# Notebook: nanobody variants against a cytochrome c

The target was a cytochrome c from Saprospirales, a member of a family of small heme proteins that carry electrons. The sequence modeled may be one domain of a longer protein.

Target sequence: MVEDEKPQEAYTGRIKEVQLNDPLDEAMIEKGKSIYELKCSACHKLTDQRVVGPGWKGITKQRDPVWIMNMIVDPDAMLANDPTAQELLKECLVRMPNQNLSDEEARSVLEFMFFNDAKE

The site joined two neighboring stretches of the target, K16 to L24 and T60 to V66, with T12 and F114 at its edges. It was mixed in character: acidic at E17, D22 and D64, basic at K16, K61 and R63, and greasy at L20, L24, P65, V66 and F114.

The binder was a nanobody, numbered sequentially along its chain. It reached the site with its three variable loops, CDR1, CDR2 and CDR3.

Starting binder: QVQLVESGGGLVQAGGSLTLSCVASGRTIRNYTMGWFRQAPGKEREFVAAIRKFPEKTNYADSVKGRFTISRDDAKNTVYLQMNSLKPEETAVYYCAASKRYRTDLEGIEADYWGQGTQVTVSS

The predicted pose of the binder on its target:
């Protein structure tokens, strides 16, 4: 029924579940940091400063883990179908490229994002 | 570490209503599937209701559908269970639960964190 399918929130990407770690997994953090530095840092700061894309400060408090995973693994699908991703594209005017990360690599990046948000 | 504290339990007459609250600390509940379970004396703990945020979805045990409503307030880090038209067989300790498995559906919720429970007693 249309009432429950708001245009901006209905889409769910191919990732359907995220297993959270508590405490955070140190090996995943290290791997995620390396991937961030190699593939993400040119466009994203770890602060709230926007360069090309939004900064990552607080991202795990603003976005659900499933949404973050889908943006990492399949940004083209998210930009085509997800209203939140579409709004971010309008703000940035630059399309987030597909970095060809595996699900495991993306999960490590997500762990690093949690680590970044746990810092004070 | 997610810590869960329930409140709102008590004695109520059959047909009455009660609202349970579960306040979480340590982590925001936004990233968790949240739920309520109950355990009557001499019985196994059973599922009552679950809720997740993205996309927003709720699920209920068949025995409570139409009478119970789960909701959440992420700003207060709180989950609620509104219980209407209560029956004596719903007397139990009600537990708030959180799952580290964040899913787009609610099948097979497996709780990782539990509250201490709150007693609900429904008298005839």

Structures and effects on binding alike were computed from models, and nothing here has been tested in the laboratory.

## 1. F54L and Y113H

This variant paired F54L in CDR2 with Y113H in CDR3. It was inferior to the starting design by the score, so the reference did not change. In the reference, binder F54 lay against target D64 and W67, while Y113 hydrogen-bonded to D22 and packed against it. The model gave no reliable placement for the variant, so its new contacts could not be read. Leucine lacks the aromatic ring that F54 offered W67, which may have contributed, but the two swaps were not separated.

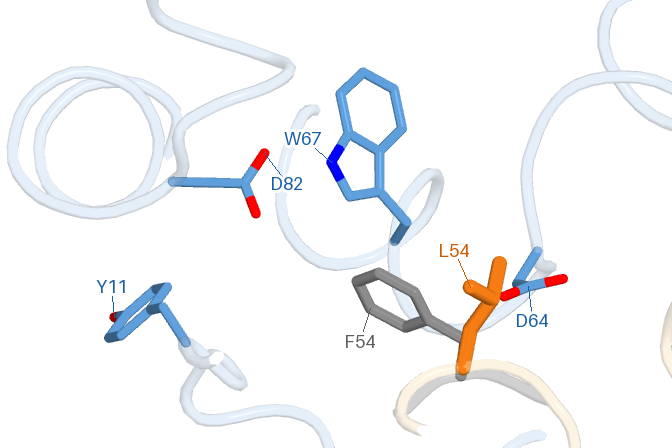
F54L laid onto the earlier design's pose, with the old side chain in gray, the new one in orange and target residues including D64 and W67 in blue. Throughout, dashed lines are the polar contacts of just the one model drawn; the description keeps to bonds found in a majority of the models.

## 2. F54Q

Here F54 in CDR2 became glutamine, alone. The variant was expected to be a stronger binder and became the reference. Q54 kept the contacts with D64 and W67 and added R63. Its side chain hydrogen-bonded to the backbone of D64, and its own backbone also bonded to D64. Nearby, R27 gained a hydrogen bond to the backbone of N21. The likely reason is polarity: an amide can hydrogen-bond in this polar stretch, and a phenyl ring cannot.

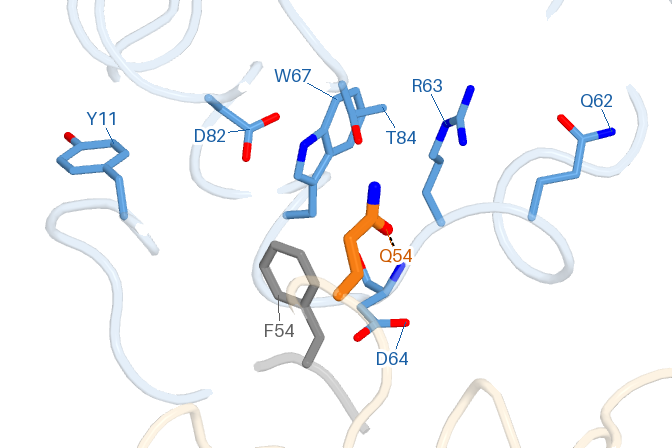
F54Q beside target residues Q62, R63, D64 and W67.

## 3. N31R and K100L

N31R in CDR1 was combined with K100L in CDR3. The pair came out ahead in the prediction, and both swaps were carried forward. N31 had bonded to the backbone of T60 and touched F114. R31 instead formed a salt bridge with D22, bonded to the backbone of N21, and packed on L24 and F114. L100 kept the paired backbone hydrogen bonds with L20 and packed on L20, N21 and D22. Opposite charges meeting at D22 probably helped, but the whole pose shifted and the swaps' shares are unknown.

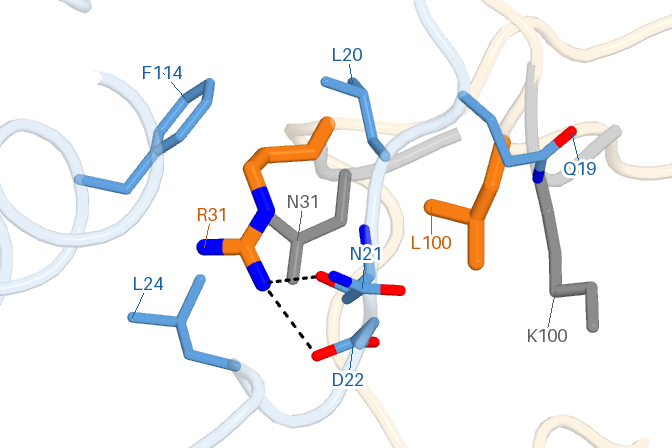
N31R and K100L, with the old binder laid onto the new pose, near target residues L20, N21, D22, L24 and F114.

## 4. Q54F and R103N

This variant returned phenylalanine to position 54 and placed asparagine at 103 in CDR3. Its affinity was expected to be reduced, and the reference stayed. In the shifted pose, the Q54 side chain had bonded to the backbones of T60 and K61; F54 only packed on K61. R103 had held a salt bridge with E17, and N103 made just faint contacts. Each swap removed a polar or charged interaction, a plausible reason for the loss, though the two were not tested apart.

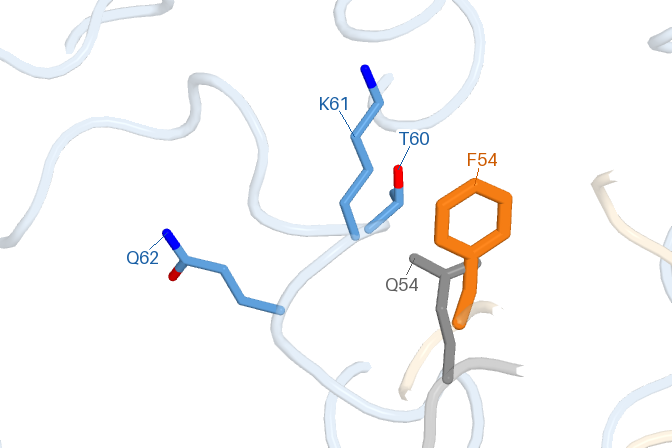
Q54F beside target residues T60, K61 and Q62.

## 5. L100I

A single swap in CDR3 turned L100 into isoleucine. The variant was far behind in the prediction, and L100 was kept. I100 still formed its backbone hydrogen bonds with L20 and still packed on that residue, but contact with N21 and D22 disappeared. R27 also lost its packing on P23, and R101 its hydrogen bond to Q19. Leucine and isoleucine match in size and polarity, so the difference may lie in side-chain shape. The lost contacts only partly account for so large a drop.

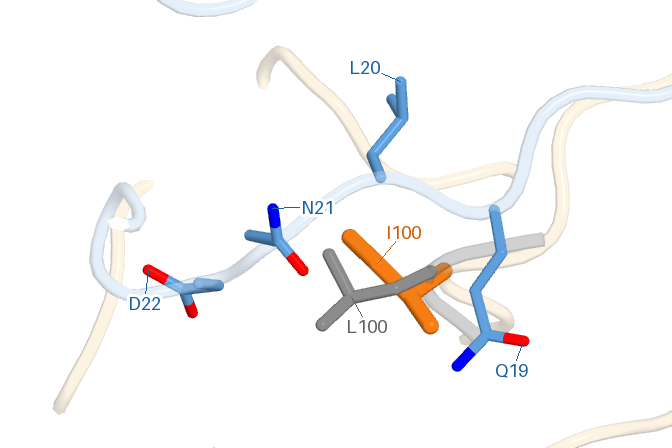
L100I beside target residues L20, N21 and D22.

## 6. L100F and Y102I

Two CDR3 swaps were made together, L100F and Y102I. The result was a much weaker predicted binder, and neither was kept. Y102 had paired backbone to backbone with V18 while its ring lay among L20, D64, P65 and V66. The variant had no dependable pose, so its contacts cannot be compared. A larger side chain at 100 and a lost ring at 102 could each have done harm; this test cannot say which did.

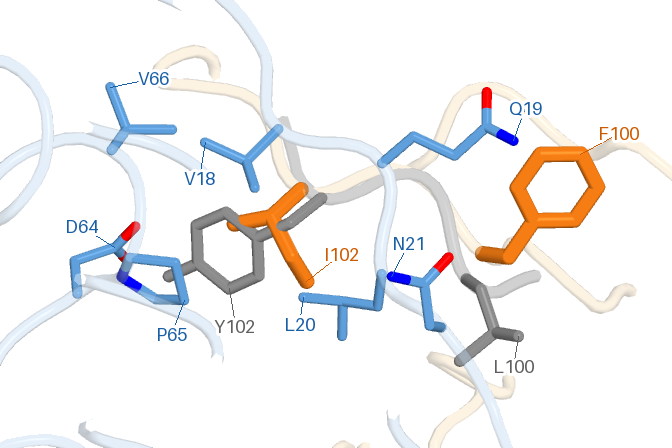
Y102I and L100F near target residues V18, L20, P65 and V66.

## 7. Y32V and L100V

Y32V in CDR1 was joined to L100V in CDR3. By the score this variant was greatly inferior, and the reference stood. Y32 had hydrogen-bonded to D22 and packed on it; V32 made no lasting contact with the target. V100 kept its backbone bonds with L20 but lost the packing on L20, N21 and D22, touching Q19 instead. R101 also lost its salt bridge with E17. Valine is smaller than either residue it replaced and cannot hydrogen-bond through its side chain, which fits the lost contacts.

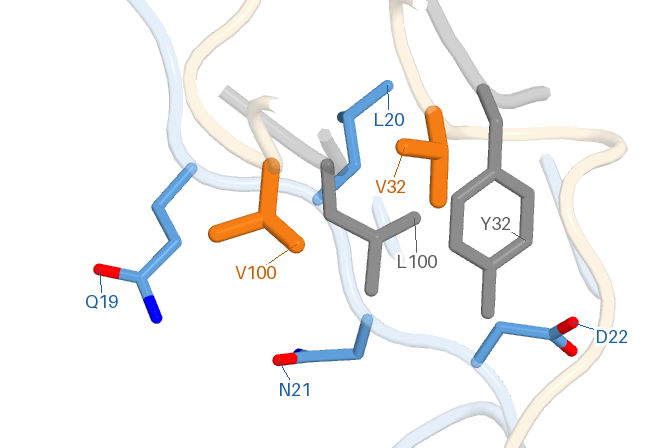
L100V and Y32V near target residues Q19, L20, N21 and D22.

## 8. R101T

In CDR3, R101 alone became threonine. The prediction was essentially level with the reference, which was left as it was. R101 had formed a salt bridge with E17 and a hydrogen bond to Q19. T101 gave up the salt bridge but kept the bond to Q19 and the packing on E17. Binder R103 still paired with E17, which may be why the lost charge cost so little.

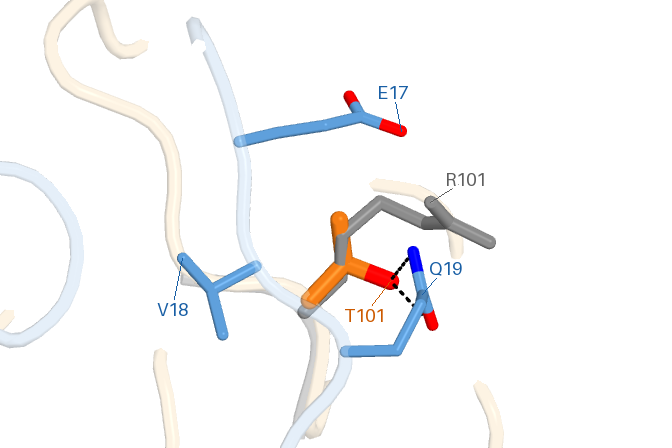
R101T beside target residues E17, V18 and Q19.

## 9. R31Y and L100V

R31Y in CDR1 was tried with L100V in CDR3. Affinity was expected to fall sharply, and neither swap was adopted. Tyrosine has no positive charge with which to replace the salt bridge from R31 to D22, and valine is smaller than leucine. Either change might have hurt. With no trustworthy pose for the variant, the contacts do not settle the matter.

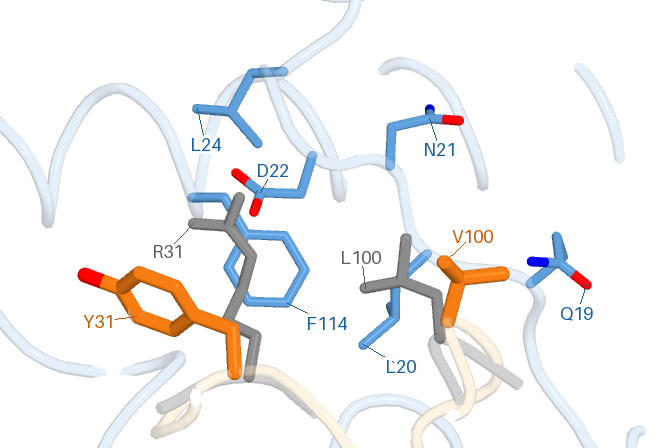
R31Y and L100V, laid onto the earlier design's pose, near target residues L20, D22, L24 and F114.

## 10. R31F, Q54F and R101I

Three swaps were combined, one in each loop: R31F, Q54F and R101I. The variant was expected to be a weaker binder, so all three were set aside. F31 still packed on F114 but lost the salt bridge with D22 and the bond to the backbone of N21. F54 packed on K61 and D64 without Q54's hydrogen bonds, and I101 kept only its packing on E17. Trading charge and polarity for grease probably cost more than it returned, though the shares are unknown.

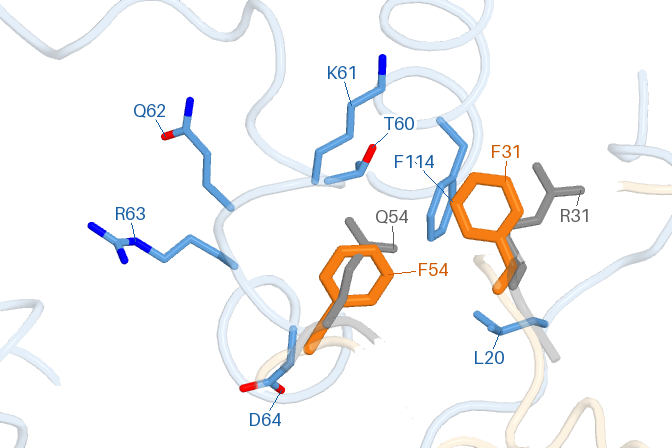
Q54F and R31F near target residues K61, R63, D64 and F114.

## 11. Q54F and L100R

Q54F in CDR2 was paired with L100R in CDR3. This variant fell far behind in the prediction, and the reference was unchanged. Arginine put a large, charged side chain where L100 had packed on L20, N21 and D22. That may have suited the spot poorly despite D22 being close. No reliable pose emerged, and the effects of the two swaps cannot be divided.

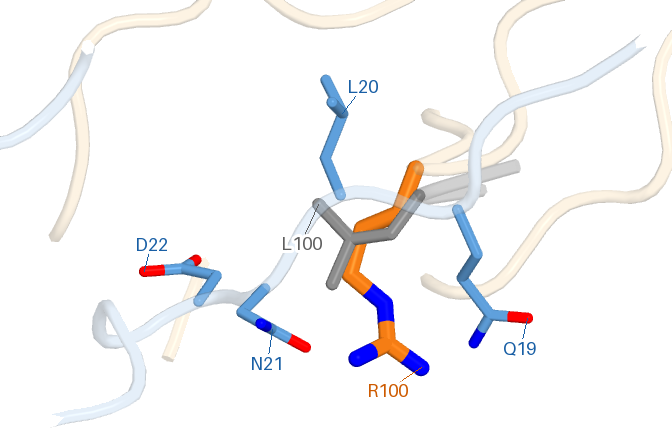
L100R beside target residues Q19, L20, N21 and D22.

## 12. K53R and P55L

Two CDR2 residues changed together, K53R and P55L. The pair was superior by the score and entered the reference. K53 had made no steady contact; R53 packed on K61, although two positive charges then sat close together. L55 made only light contact with K61 and Q62, much as P55 had with D64. Neighboring R52 gained a salt bridge with D64. That opposite-charge pairing may explain the gain better than the new side chains' own contacts do.

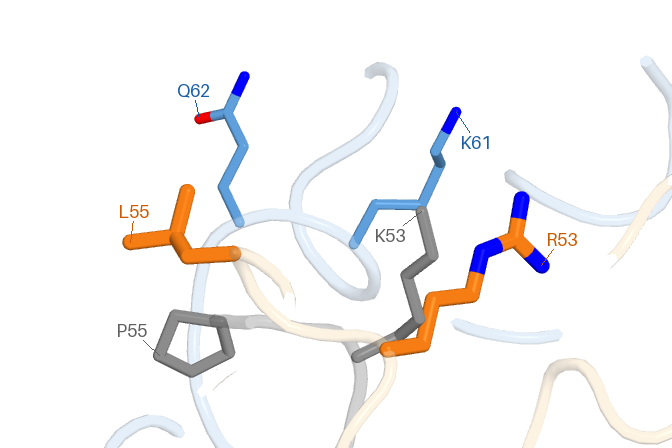
P55L and K53R, with the old binder laid onto the new pose, beside target residues K61 and Q62.

## 13. R31T and L55I

R31T in CDR1 was combined with L55I in CDR2. The variant came out behind in the prediction, and R31 and L55 remained. T31 packed on L20 but lost the salt bridge with D22, the bond to the backbone of N21, and the contacts with L24 and F114. I55 still grazed Q62, while R52 lost its salt bridge with D64. Threonine is short and uncharged, a likely part of the loss, though L55I may have contributed.

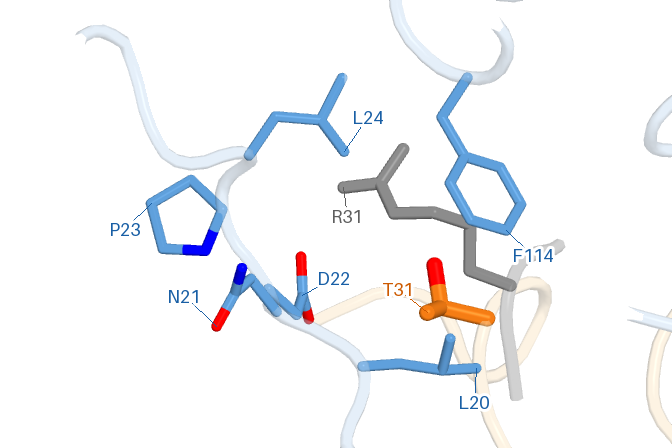
R31T near target residues L20, N21, D22, L24 and F114.

## 14. T33V, R101T and T104A

This variant joined T33V in CDR1 to R101T and T104A in CDR3. It was expected to enhance affinity, and all three swaps were carried forward. Residue 33 had no steady target contact before or after. T101 again lost the salt bridge with E17 while keeping the bond to Q19. A104 preserved its predecessor's packing on T12 and K16 and the paired backbone bonds with K16. Since R101T had been neutral alone in an earlier reference, the gain may come from the other swaps or the combination; the contacts do not explain it.

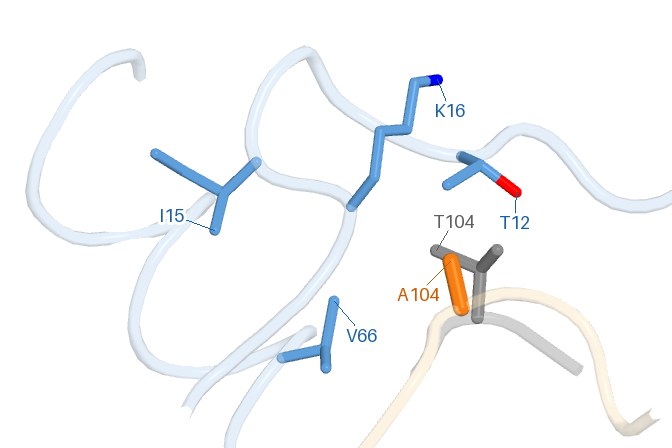
T104A beside target residues T12, K16 and V66.

## 15. T101V

The new T101 was changed to valine by itself. The variant scored about the same, and T101 stayed. V101 packed on E17 and Q19 but lost the side-chain hydrogen bond to Q19. Similar size may have let the added packing offset the lost polar contact.

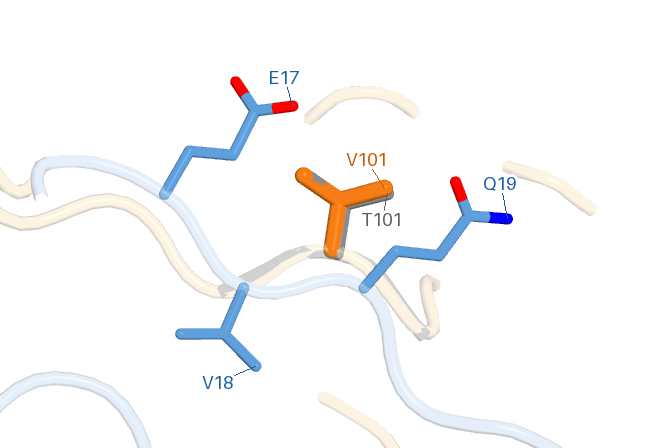
T101V beside target residues E17, V18 and Q19.

## 16. L100S, T101Y and Y102V

Three adjacent CDR3 residues changed at once: L100S, T101Y and Y102V. Predicted binding was much weaker, and none was kept. Serine is smaller and more polar than the leucine that packed on L20, N21 and D22, and valine lacks the ring Y102 had laid against L20 and P65. Both losses could matter, but the pose was unreliable and the swaps were not separated.

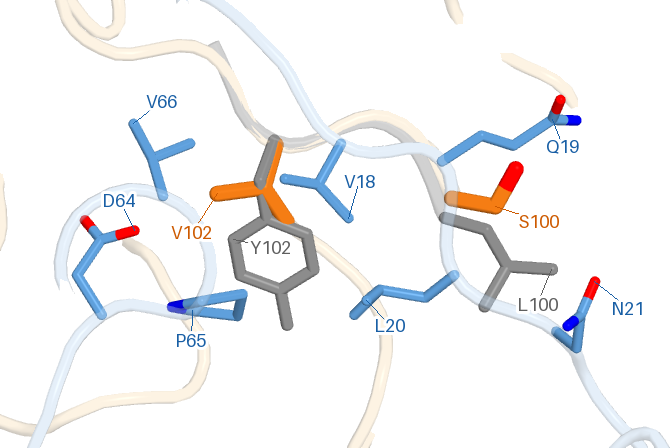
Y102V and L100S near target residues V18, L20, N21 and P65.

## The best design

The reference after variant 14 was the best overall, and by the score far superior to the starting design. It carried N31R, T33V, K53R, F54Q, P55L, K100L, R101T and T104A.

Final binder: QVQLVESGGGLVQAGGSLTLSCVASGRTIRRYVMGWFRQAPGKEREFVAAIRRQLEKTNYADSVKGRFTISRDDAKNTVYLQMNSLKPEETAVYYCAASLTYRADLEGIEADYWGQGTQVTVSS

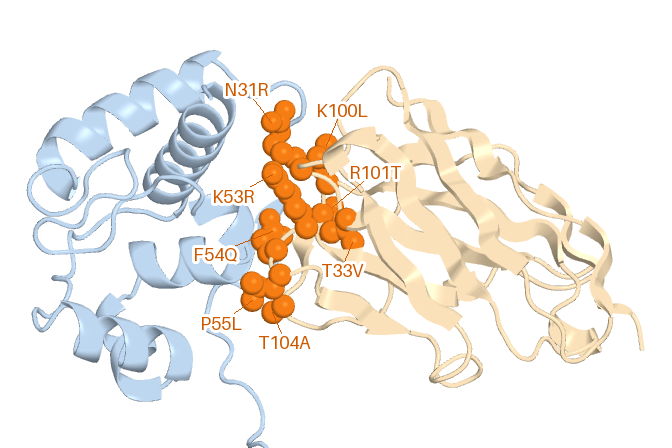
The whole final complex, with the target in pale blue, the binder in pale orange, and side chains that differ from the start as orange spheres.

## What this target wants from a binder

The predictions favor leucine at 100, against L20, N21 and D22. Isoleucine alone was far worse there; phenylalanine, valine, arginine and serine also failed badly, though always in company.

At 31 they favor a long, positive side chain that can reach D22 and still touch L24 and F114. Tyrosine, phenylalanine and threonine all fell behind, again alongside other swaps. At 54 they favor a polar side chain able to bond to the target's backbone around T60 to D64. Glutamine beat phenylalanine directly, and each variant that brought phenylalanine back lost ground.

Y32 near D22, Y102 near L20 and P65, and R103 opposite E17 are best kept, with less certainty, because they were changed only in combinations. Position 101 is more forgiving: threonine matched arginine, and valine matched threonine. Alanine is acceptable at 104, where the backbone bonds with K16 persisted.

What to avoid, on these predictions, is reshaping residue 100, giving up the positive charge facing D22, or putting a greasy ring at 54.